# Minibinder design against Halobacterial output domain-containing protein

The target is Halobacterial output domain-containing protein, from Halobacteria.

Target sequence: MSSLVVDRVVAAIADAEGKDPLDLDYALQDYIDADAIHQLAAHDGSSWTLQFEVPNHTVTVTGEGAVLVDGTKERVPSDD

Starting binder: SKKVKKRLKILIAMLKKLLKIAETLNEEEKEEAKKELESISREIQRLMASEPNPDLEERIINNQYIYLYGTISRLLNQ

A model of the two together, with the target as the first chain:
């Protein structure tokens, strides 16, 4: 249930690299503990920002559910 | 291990197929797909838990699982 943010992180990184999310060649878990993200996300009503590094990118996740890679919010193909 | 990786790859392929059809399903089919998603997810988690020292390939497969599970779940619940 609470893993919905982490899947968006995978997708956002892949988008920044111009790759299919299924084609990333490194493990996200080597750079950030997904459980840490889940624990932060479980704080209902909390305002927080988490920033971490992966190869070639800086990722930001917020308590409002935003995911940014190098300061750019993730793009959704069907966008609004 | 080699056996765990082979099984994980099969389960990932099943999730890829489920993702491909998820948007075309009616409400009854979505409920069946949710059951299939959870069954596949439980087996993936069991296999990963059986590996105390996963290698890089197994850890990368975990990215794939995270992405597929979250994306399919969103599509089945809209």
């Amino acid at each position: 249930m609470s893993s919905l943010v982490v899947d968006r992180v995978v997708a956002a990184i892949a988008d920044a690299e111009g790759k299919d999310p299924l084609d990333l060649d490194y493990a996200l878990q080597d750079y950030i503990d997904a459980d840490a993200i889940h624990q932060l996300a479980a704080h209902d009503g909390s305002s927080w920002t988490l920033q971490f590094e992966v190869p070639n990118h800086t990722v930001t996740v917020t308590g409002e559910g935003a995911v940014l890679v190098d300061g750019t919010k993730e793009r959704v193909p069907s966008d609004d | 291990s080699k056996k765990v990786k082979k099984r994980l790859k099969i389960l990932i392929a099943m999730l890829k197929k489920l993702l491909k059809i998820a948007e075309t399903l009616n409400e009854e089919e979505k409920e069946e797909a949710k059951k299939e998603l959870e069954s596949i997810s439980r087996e993936i988690q069991r296999l990963m838990a059986s590996e105390p020292n996963p290698d890089l390939e197994e850890r990368i497969i975990n990215n794939q699982y995270i992405y597929l599970y979250g994306t399919i779940s969103r599509l089945l619940n809209q």

All structures and binding outcomes here are computed predictions, not measurements.

## Helix 3 and the target's N-terminal region

The first variant changes the binder's helix 3: N to R at position 62, I to E at 66 and Y to W at 69. N62 only grazes target Q29, I66 rests on target V6 and D7, and Y69 has no stable partner. The model suggests that these replacements leave affinity higher than before, and the variant becomes the baseline.

R62 lies against target Q29, hydrogen bonds to it and forms a salt bridge with D35. E66 keeps target V6 and hydrogen bonds to H38, while W69 covers target M1, S2 and L4. Better polar pairing and a broader ring may both help, though their effects cannot be separated.

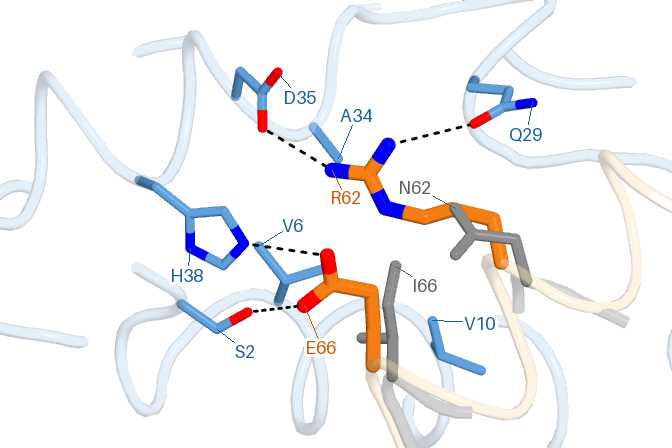
I to E at 66 and N to R at 62, with old side chains gray, new ones orange and target residues, including V6, Q29, D35 and H38, blue. These views use one predicted model apiece and draw its polar contacts as dashes; the description keeps to bonds found in a majority of the models.

Next come N to D at position 63, E to Y at 66 and W to F at 69. Binder N63 hydrogen bonds to the backbone of target Y26 and L28 and touches A27; E66 and W69 make the contacts just described. This binder is predicted to bind far more weakly than the baseline, which stays. It cannot be placed reliably on the target. One possible cause is that aspartate lacks asparagine's hydrogen bond donor.

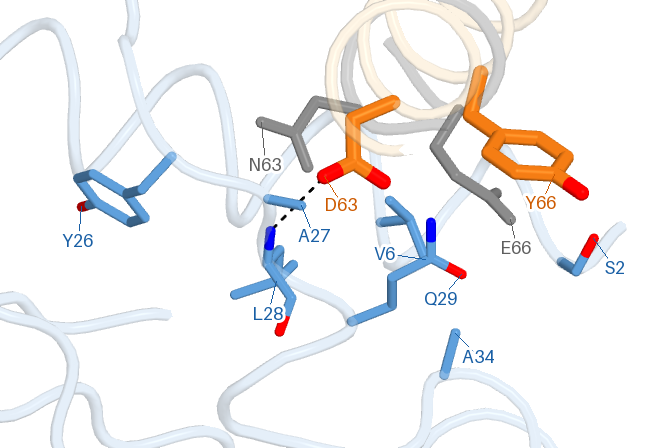
N to D at 63 and E to Y at 66, near target V6, Y26, A27 and L28.

## Helix 2 and the contact with target L22

Consider M to Y at position 48, in helix 2, where the methionine has no lasting target contact. Relative to the baseline, predicted affinity is raised, and the replacement is carried forward. Y48 has no lasting contact either, so the contacts do not explain the gain.

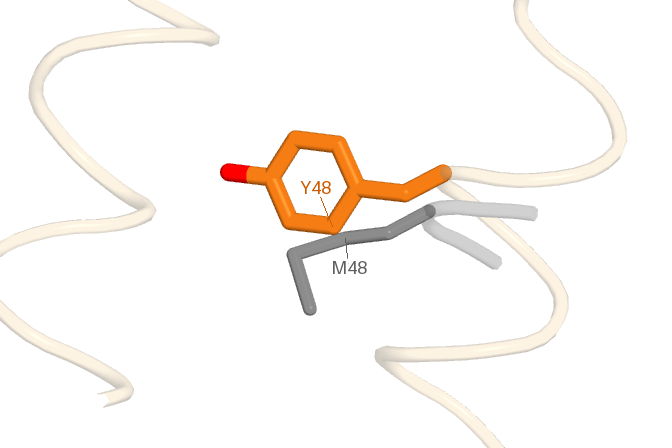
M to Y at 48, with no target residue near enough to draw.

Binder L68 sits against target L22. L to Y at position 68 is expected to lower affinity sharply, and is not kept. The binder shifts, Y68 finds no stable partner, R62 loses its salt bridge to target D35, and binder Y67 leaves target V10. The ring is probably too bulky for the space leucine fills, disturbing contacts well beyond its own.

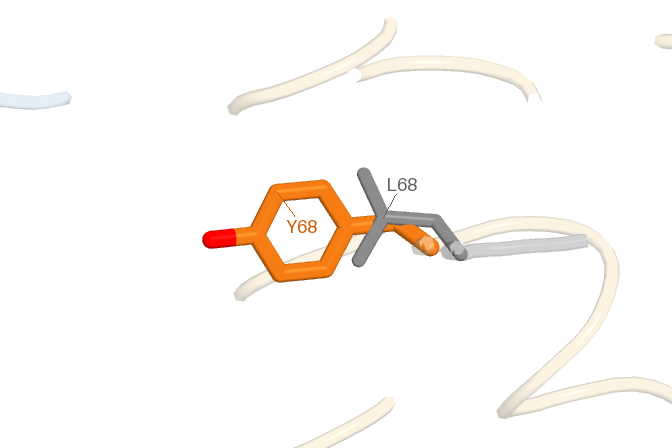
L to Y at 68, with the old binder overlaid on the new pose and no target residue close enough to draw.

## The patch around target V10 and the neighboring loop

One variant pairs I to V at position 60 with Y to G at 67. I60 lies along target D25, Y26 and A27, while Y67 touches target D7, V10, A11, P21 and L22. Modelled binding is far looser, so the baseline stands. No dependable complex emerges. Glycine removes the whole ring and favors helices poorly, a plausible cause, although the shorter valine may contribute.

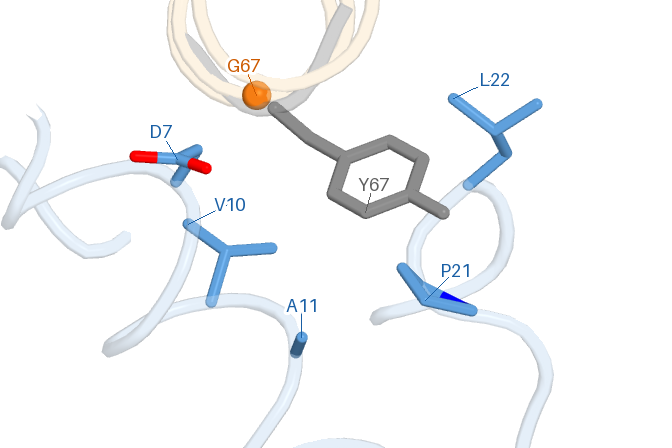
Y to G at 67, overlaid on the baseline pose beside target V10, A11, P21 and L22.

Another combines R to S at position 62 with Y to I at 67. R62 pairs with target Q29 and D35, and Y67 covers the patch around target V10. This variant is a much weaker predicted binder than the baseline and is dropped. Its placement is uncertain. Isoleucine is hydrophobic but probably cannot span the patch, and serine cannot form a salt bridge.

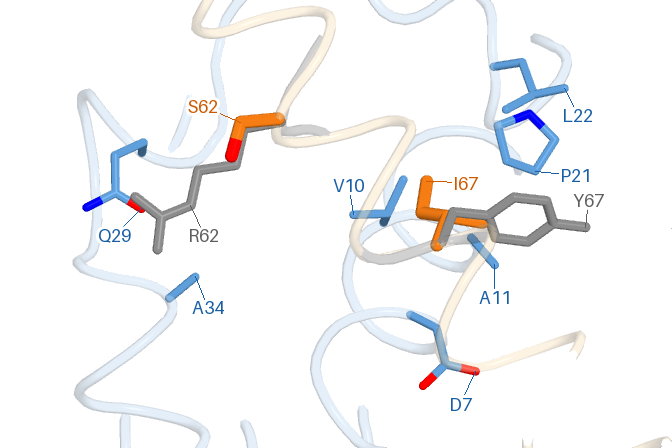
Y to I at 67 and R to S at 62, on the baseline pose near target V10, P21, L22 and Q29.

N to F at position 63 alters only the residue that bonds to the backbone of target Y26 and L28. The model suggests that this leaves affinity far lower than before, so N63 stays. There is no trustworthy pose to inspect, but phenylalanine offers no hydrogen bonding group, and the target loop likely needs one here.

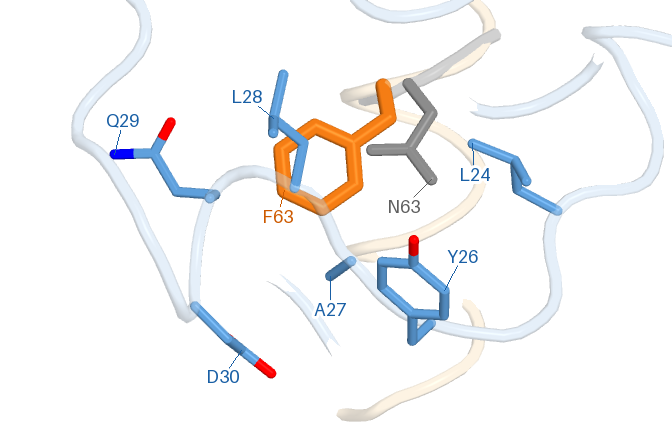
N to F at 63, on the baseline pose beside target Y26, A27 and L28.

## The edge near target R8

The next variant has N to P at position 53 and R to T at 74. N53, in a binder loop, has no regular target contact. R74 rests on target L4 and forms a salt bridge with D7, but also lies near the positive target R8. This binder is computed to bind more strongly than the baseline and takes its place.

P53 makes no steady contact, T74 just brushes target L4, and binder N63 no longer packs against target A27. Relief of charge repulsion may outweigh the lost salt bridge, or proline may stiffen the loop; neither replacement is tested alone.

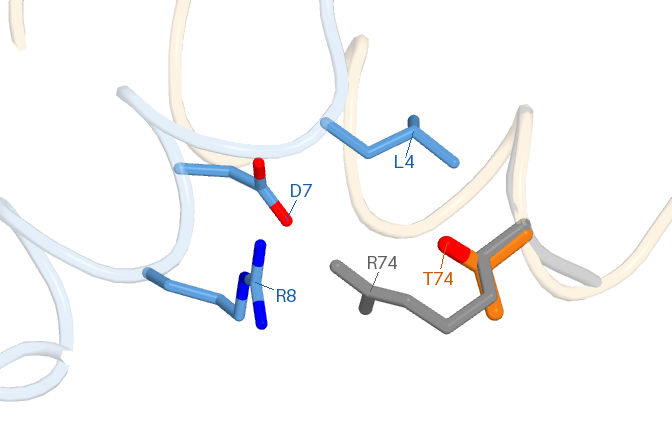
R to T at 74, beside target L4, D7 and R8.

## The middle of helix 3

Consider Y to E at position 67, where the ring covers target V10, A11, P21 and L22. Modelled affinity is greatly lowered, and the baseline is retained. The variant has no reliable docking position. Burying a carboxylate against these nonpolar residues would probably cost its hydration with little in return.

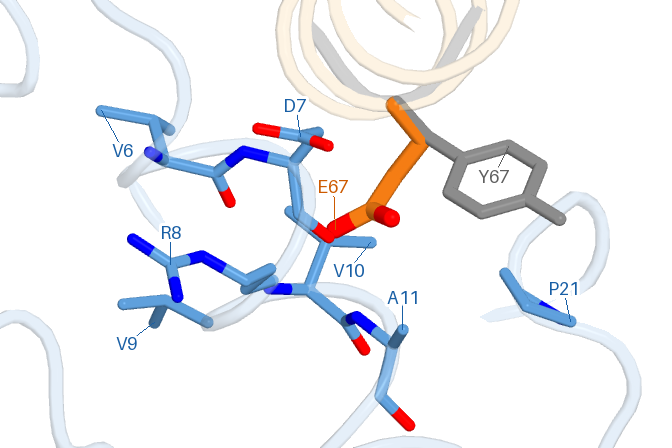
Y to E at 67, on the baseline pose near target D7, V10, A11 and P21.

Binder N63 still bonds to the backbone of target Y26 and L28. V in its place, N to V at position 63, is expected to lower affinity steeply and is discarded. The complex is poorly defined. Valine is close to asparagine in size, which suggests that the missing amide matters even without added bulk.

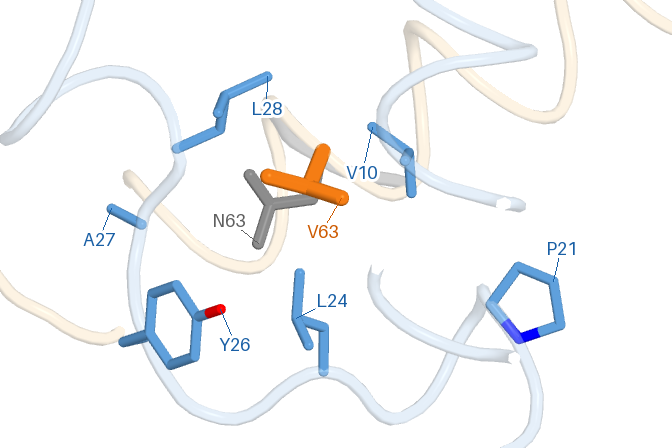
N to V at 63, on the baseline pose beside target Y26, A27 and L28.

E to P at position 66 replaces a residue that touches target V6 and hydrogen bonds to H38. The prediction is much looser binding than the baseline, so E66 remains. No clear binding mode is found. Proline cannot make that hydrogen bond and, lacking a backbone NH, may also distort helix 3.

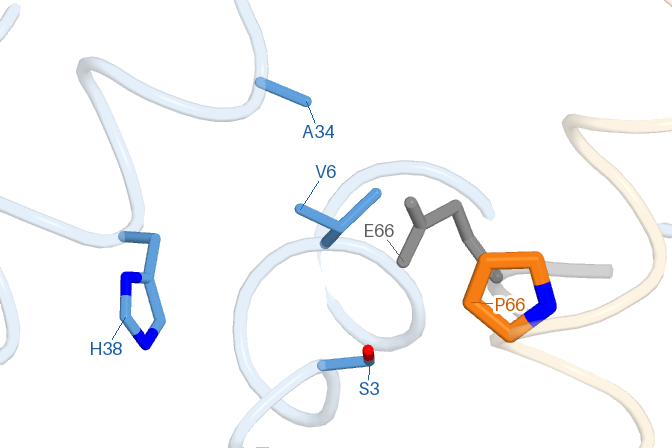
E to P at 66, with target S3, V6, A34 and H38.

E to D at position 66, Y to N at 67 and T to A at 74 come together. E66 meets target V6 and H38, Y67 covers the nonpolar patch, and T74 skims target L4. The variant is a far weaker binder in the model and is set aside. Its contacts are unresolved. Aspartate may fall short of target H38, and asparagine is probably too small and polar for the patch.

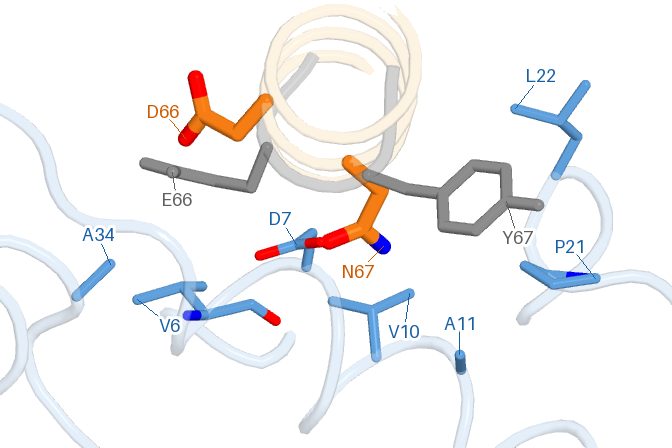
Y to N at 67 and E to D at 66, on the baseline pose near target V6, V10, P21 and L22.

## The target loop and the surface around target V6

I to E at position 60 accompanies Q to L at 64. I60 lines target D25, Y26 and A27; Q64 leans on target L22 and hydrogen bonds to its backbone. The model suggests that the pair leaves affinity much lower than before, and neither is kept. With no credible pose, the causes are inferred: glutamate could repel target D25, and leucine's side chain cannot supply the hydrogen bond.

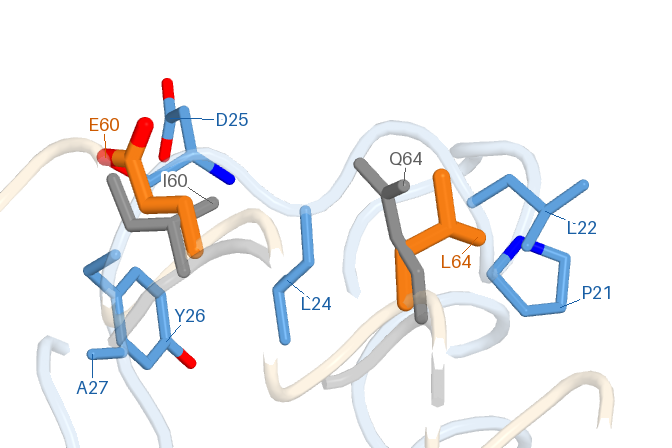
I to E at 60 and Q to L at 64, on the baseline pose beside target L22, D25, Y26 and A27.

E to Q at position 66 is evaluated with G to S at 70. E66 contacts target V6 and H38, while G70 lightly meets target L4 and D7. This binder is predicted to bind far more weakly, leaving the baseline unchanged. Although both replacements look mild, its position on the target is unsettled. The charge at 66 may matter, or there may be no room for a side chain at 70.

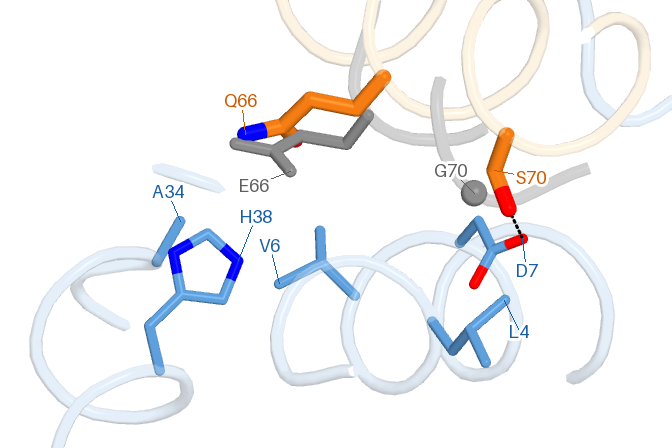
E to Q at 66 and G to S at 70, with target L4, V6, D7 and H38.

Consider N to S at position 63, E to M at 66 and L to Q at 68. The old residues contact, respectively, the target loop's backbone, target V6 and H38, and target L22. Computed affinity falls far below the baseline, which holds. No firm pose results. Serine may be too short to bridge the loop, while the other replacements give up a polar partner and a hydrophobic one.

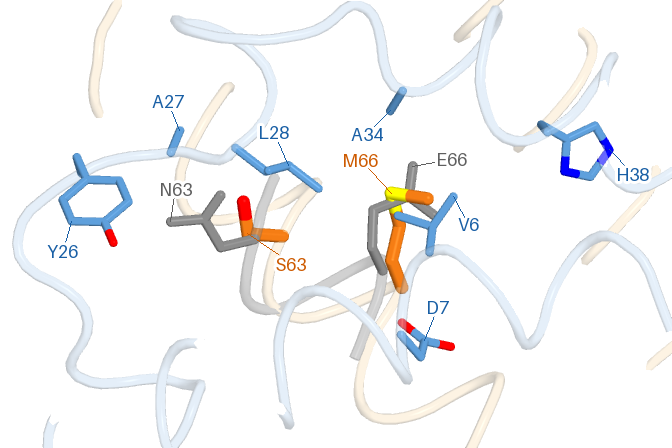
N to S at 63 and E to M at 66, with target V6, Y26, L28 and H38.

## The surface around target Q29 and its neighbors

Binder L56 grazes target D30, N63 bonds to the target loop, and T74 brushes target L4. L to M at position 56, N to E at 63 and T to K at 74 are together expected to lower affinity greatly, and are not adopted. The arrangement of the complex is unclear. Glutamate is longer than asparagine and lacks its donor, and lysine may restore repulsion with target R8.

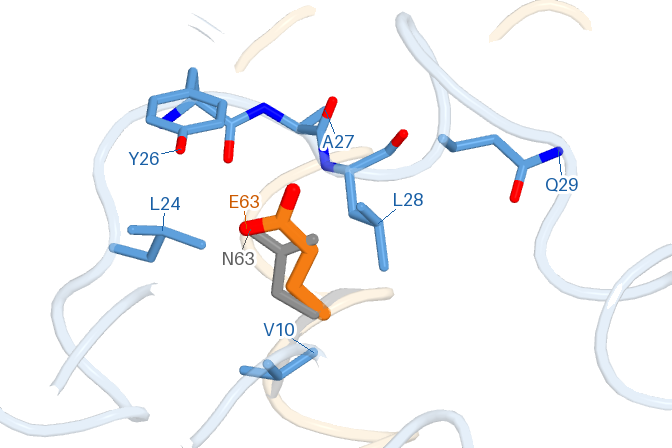
N to E at 63, on the baseline pose near target Y26, A27, L28 and Q29.

R to Y at position 62 and L to I at 68 alter the contacts with target Q29 and D35 and with target L22, respectively. Predicted binding is far looser, and the baseline carries on. The model cannot settle on a placement. Tyrosine lacks the charge for the salt bridge, and beta-branched isoleucine may fit less well than leucine.

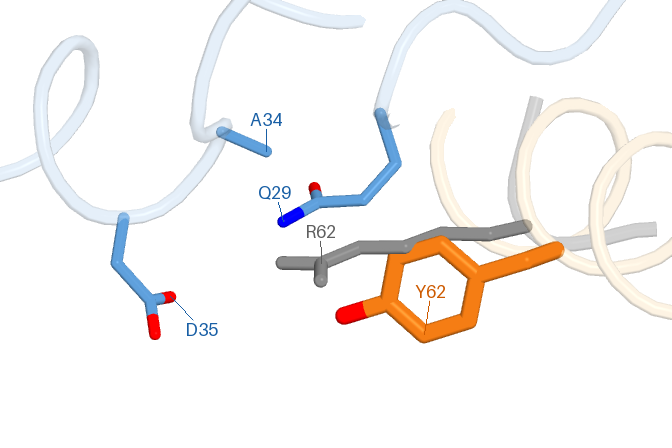
R to Y at 62, beside target Q29, A34 and D35.

L to M at position 56 is joined by N to L at 63 and E to Q at 66. L56 skims target D30, N63 holds the target loop's backbone, and E66 meets target V6 and H38. This variant is a much weaker predicted binder and is rejected. It gives no reliable contacts. Leucine resembles asparagine in shape, again pointing to the hydrogen bonds, though the other replacements may share the blame.

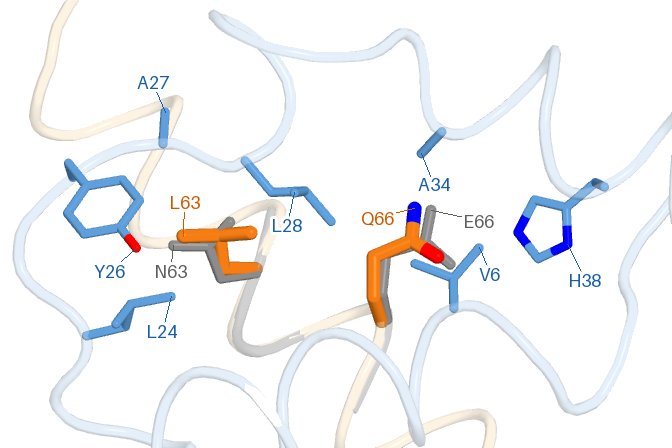
N to L at 63 and E to Q at 66, on the baseline pose near target V6, Y26, L28 and H38.

R to Q at position 62 comes with Y to F at 67. R62 engages target Q29 and D35; Y67 lies over target V10, A11, P21 and L22. The model suggests that these replacements leave affinity far lower than before, so the baseline stays. The pose is too uncertain to interpret. Since the ring survives, the lost positive charge, the lost hydroxyl or both may be responsible.

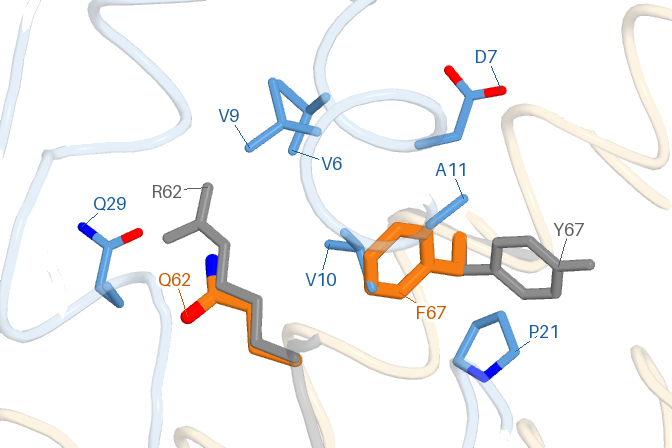
Y to F at 67 and R to Q at 62, on the baseline pose near target V10, A11, P21 and Q29.

## The whole interface

The best design carries M to Y at position 48, N to P at 53, N to R at 62, I to E at 66, Y to W at 69 and R to T at 74. It is predicted to bind far better than the start, with a confidently modelled interface.

Best design: SKKVKKRLKILIAMLKKLLKIAETLNEEEKEEAKKELESISREIQRLYASEPPPDLEERIIRNQYEYLWGTISTLLNQ

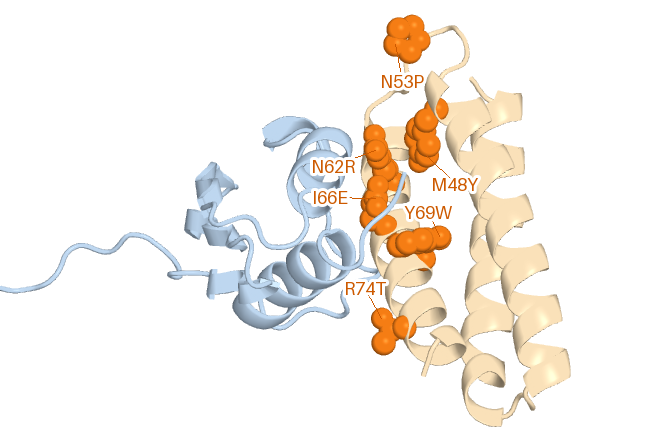
The final complex, with the target pale blue, the binder pale orange and side chains that differ from the start as orange spheres.

The predictions favor an interface carried by binder helix 3. Single replacements give the clearest support for asparagine at 63, bonding to the backbone of target Y26 and L28; tyrosine at 67, covering target V10, A11, P21 and L22; and leucine at 68, against target L22. Glutamate at 66 meets target V6 and H38, though only proline is tested there alone.

Around this core, the favored design sets arginines at 59 and 62 against target D30 and D35, isoleucine at 60 along the target loop, glutamine at 64 on the backbone of target L22, and tryptophan at 69 over the target's N-terminus. Their individual contributions are not isolated. Away from the interface, tyrosine is favored at 48.

The predictions argue against nonpolar residues at 63, proline at 66, an acid at 67 and a bulky ring at 68. Combined replacements suggest, less firmly, keeping the amide at 63, the full tyrosine at 67, the positive charge at 62 and glycine at 70, and avoiding a positive charge at 74 beside target R8.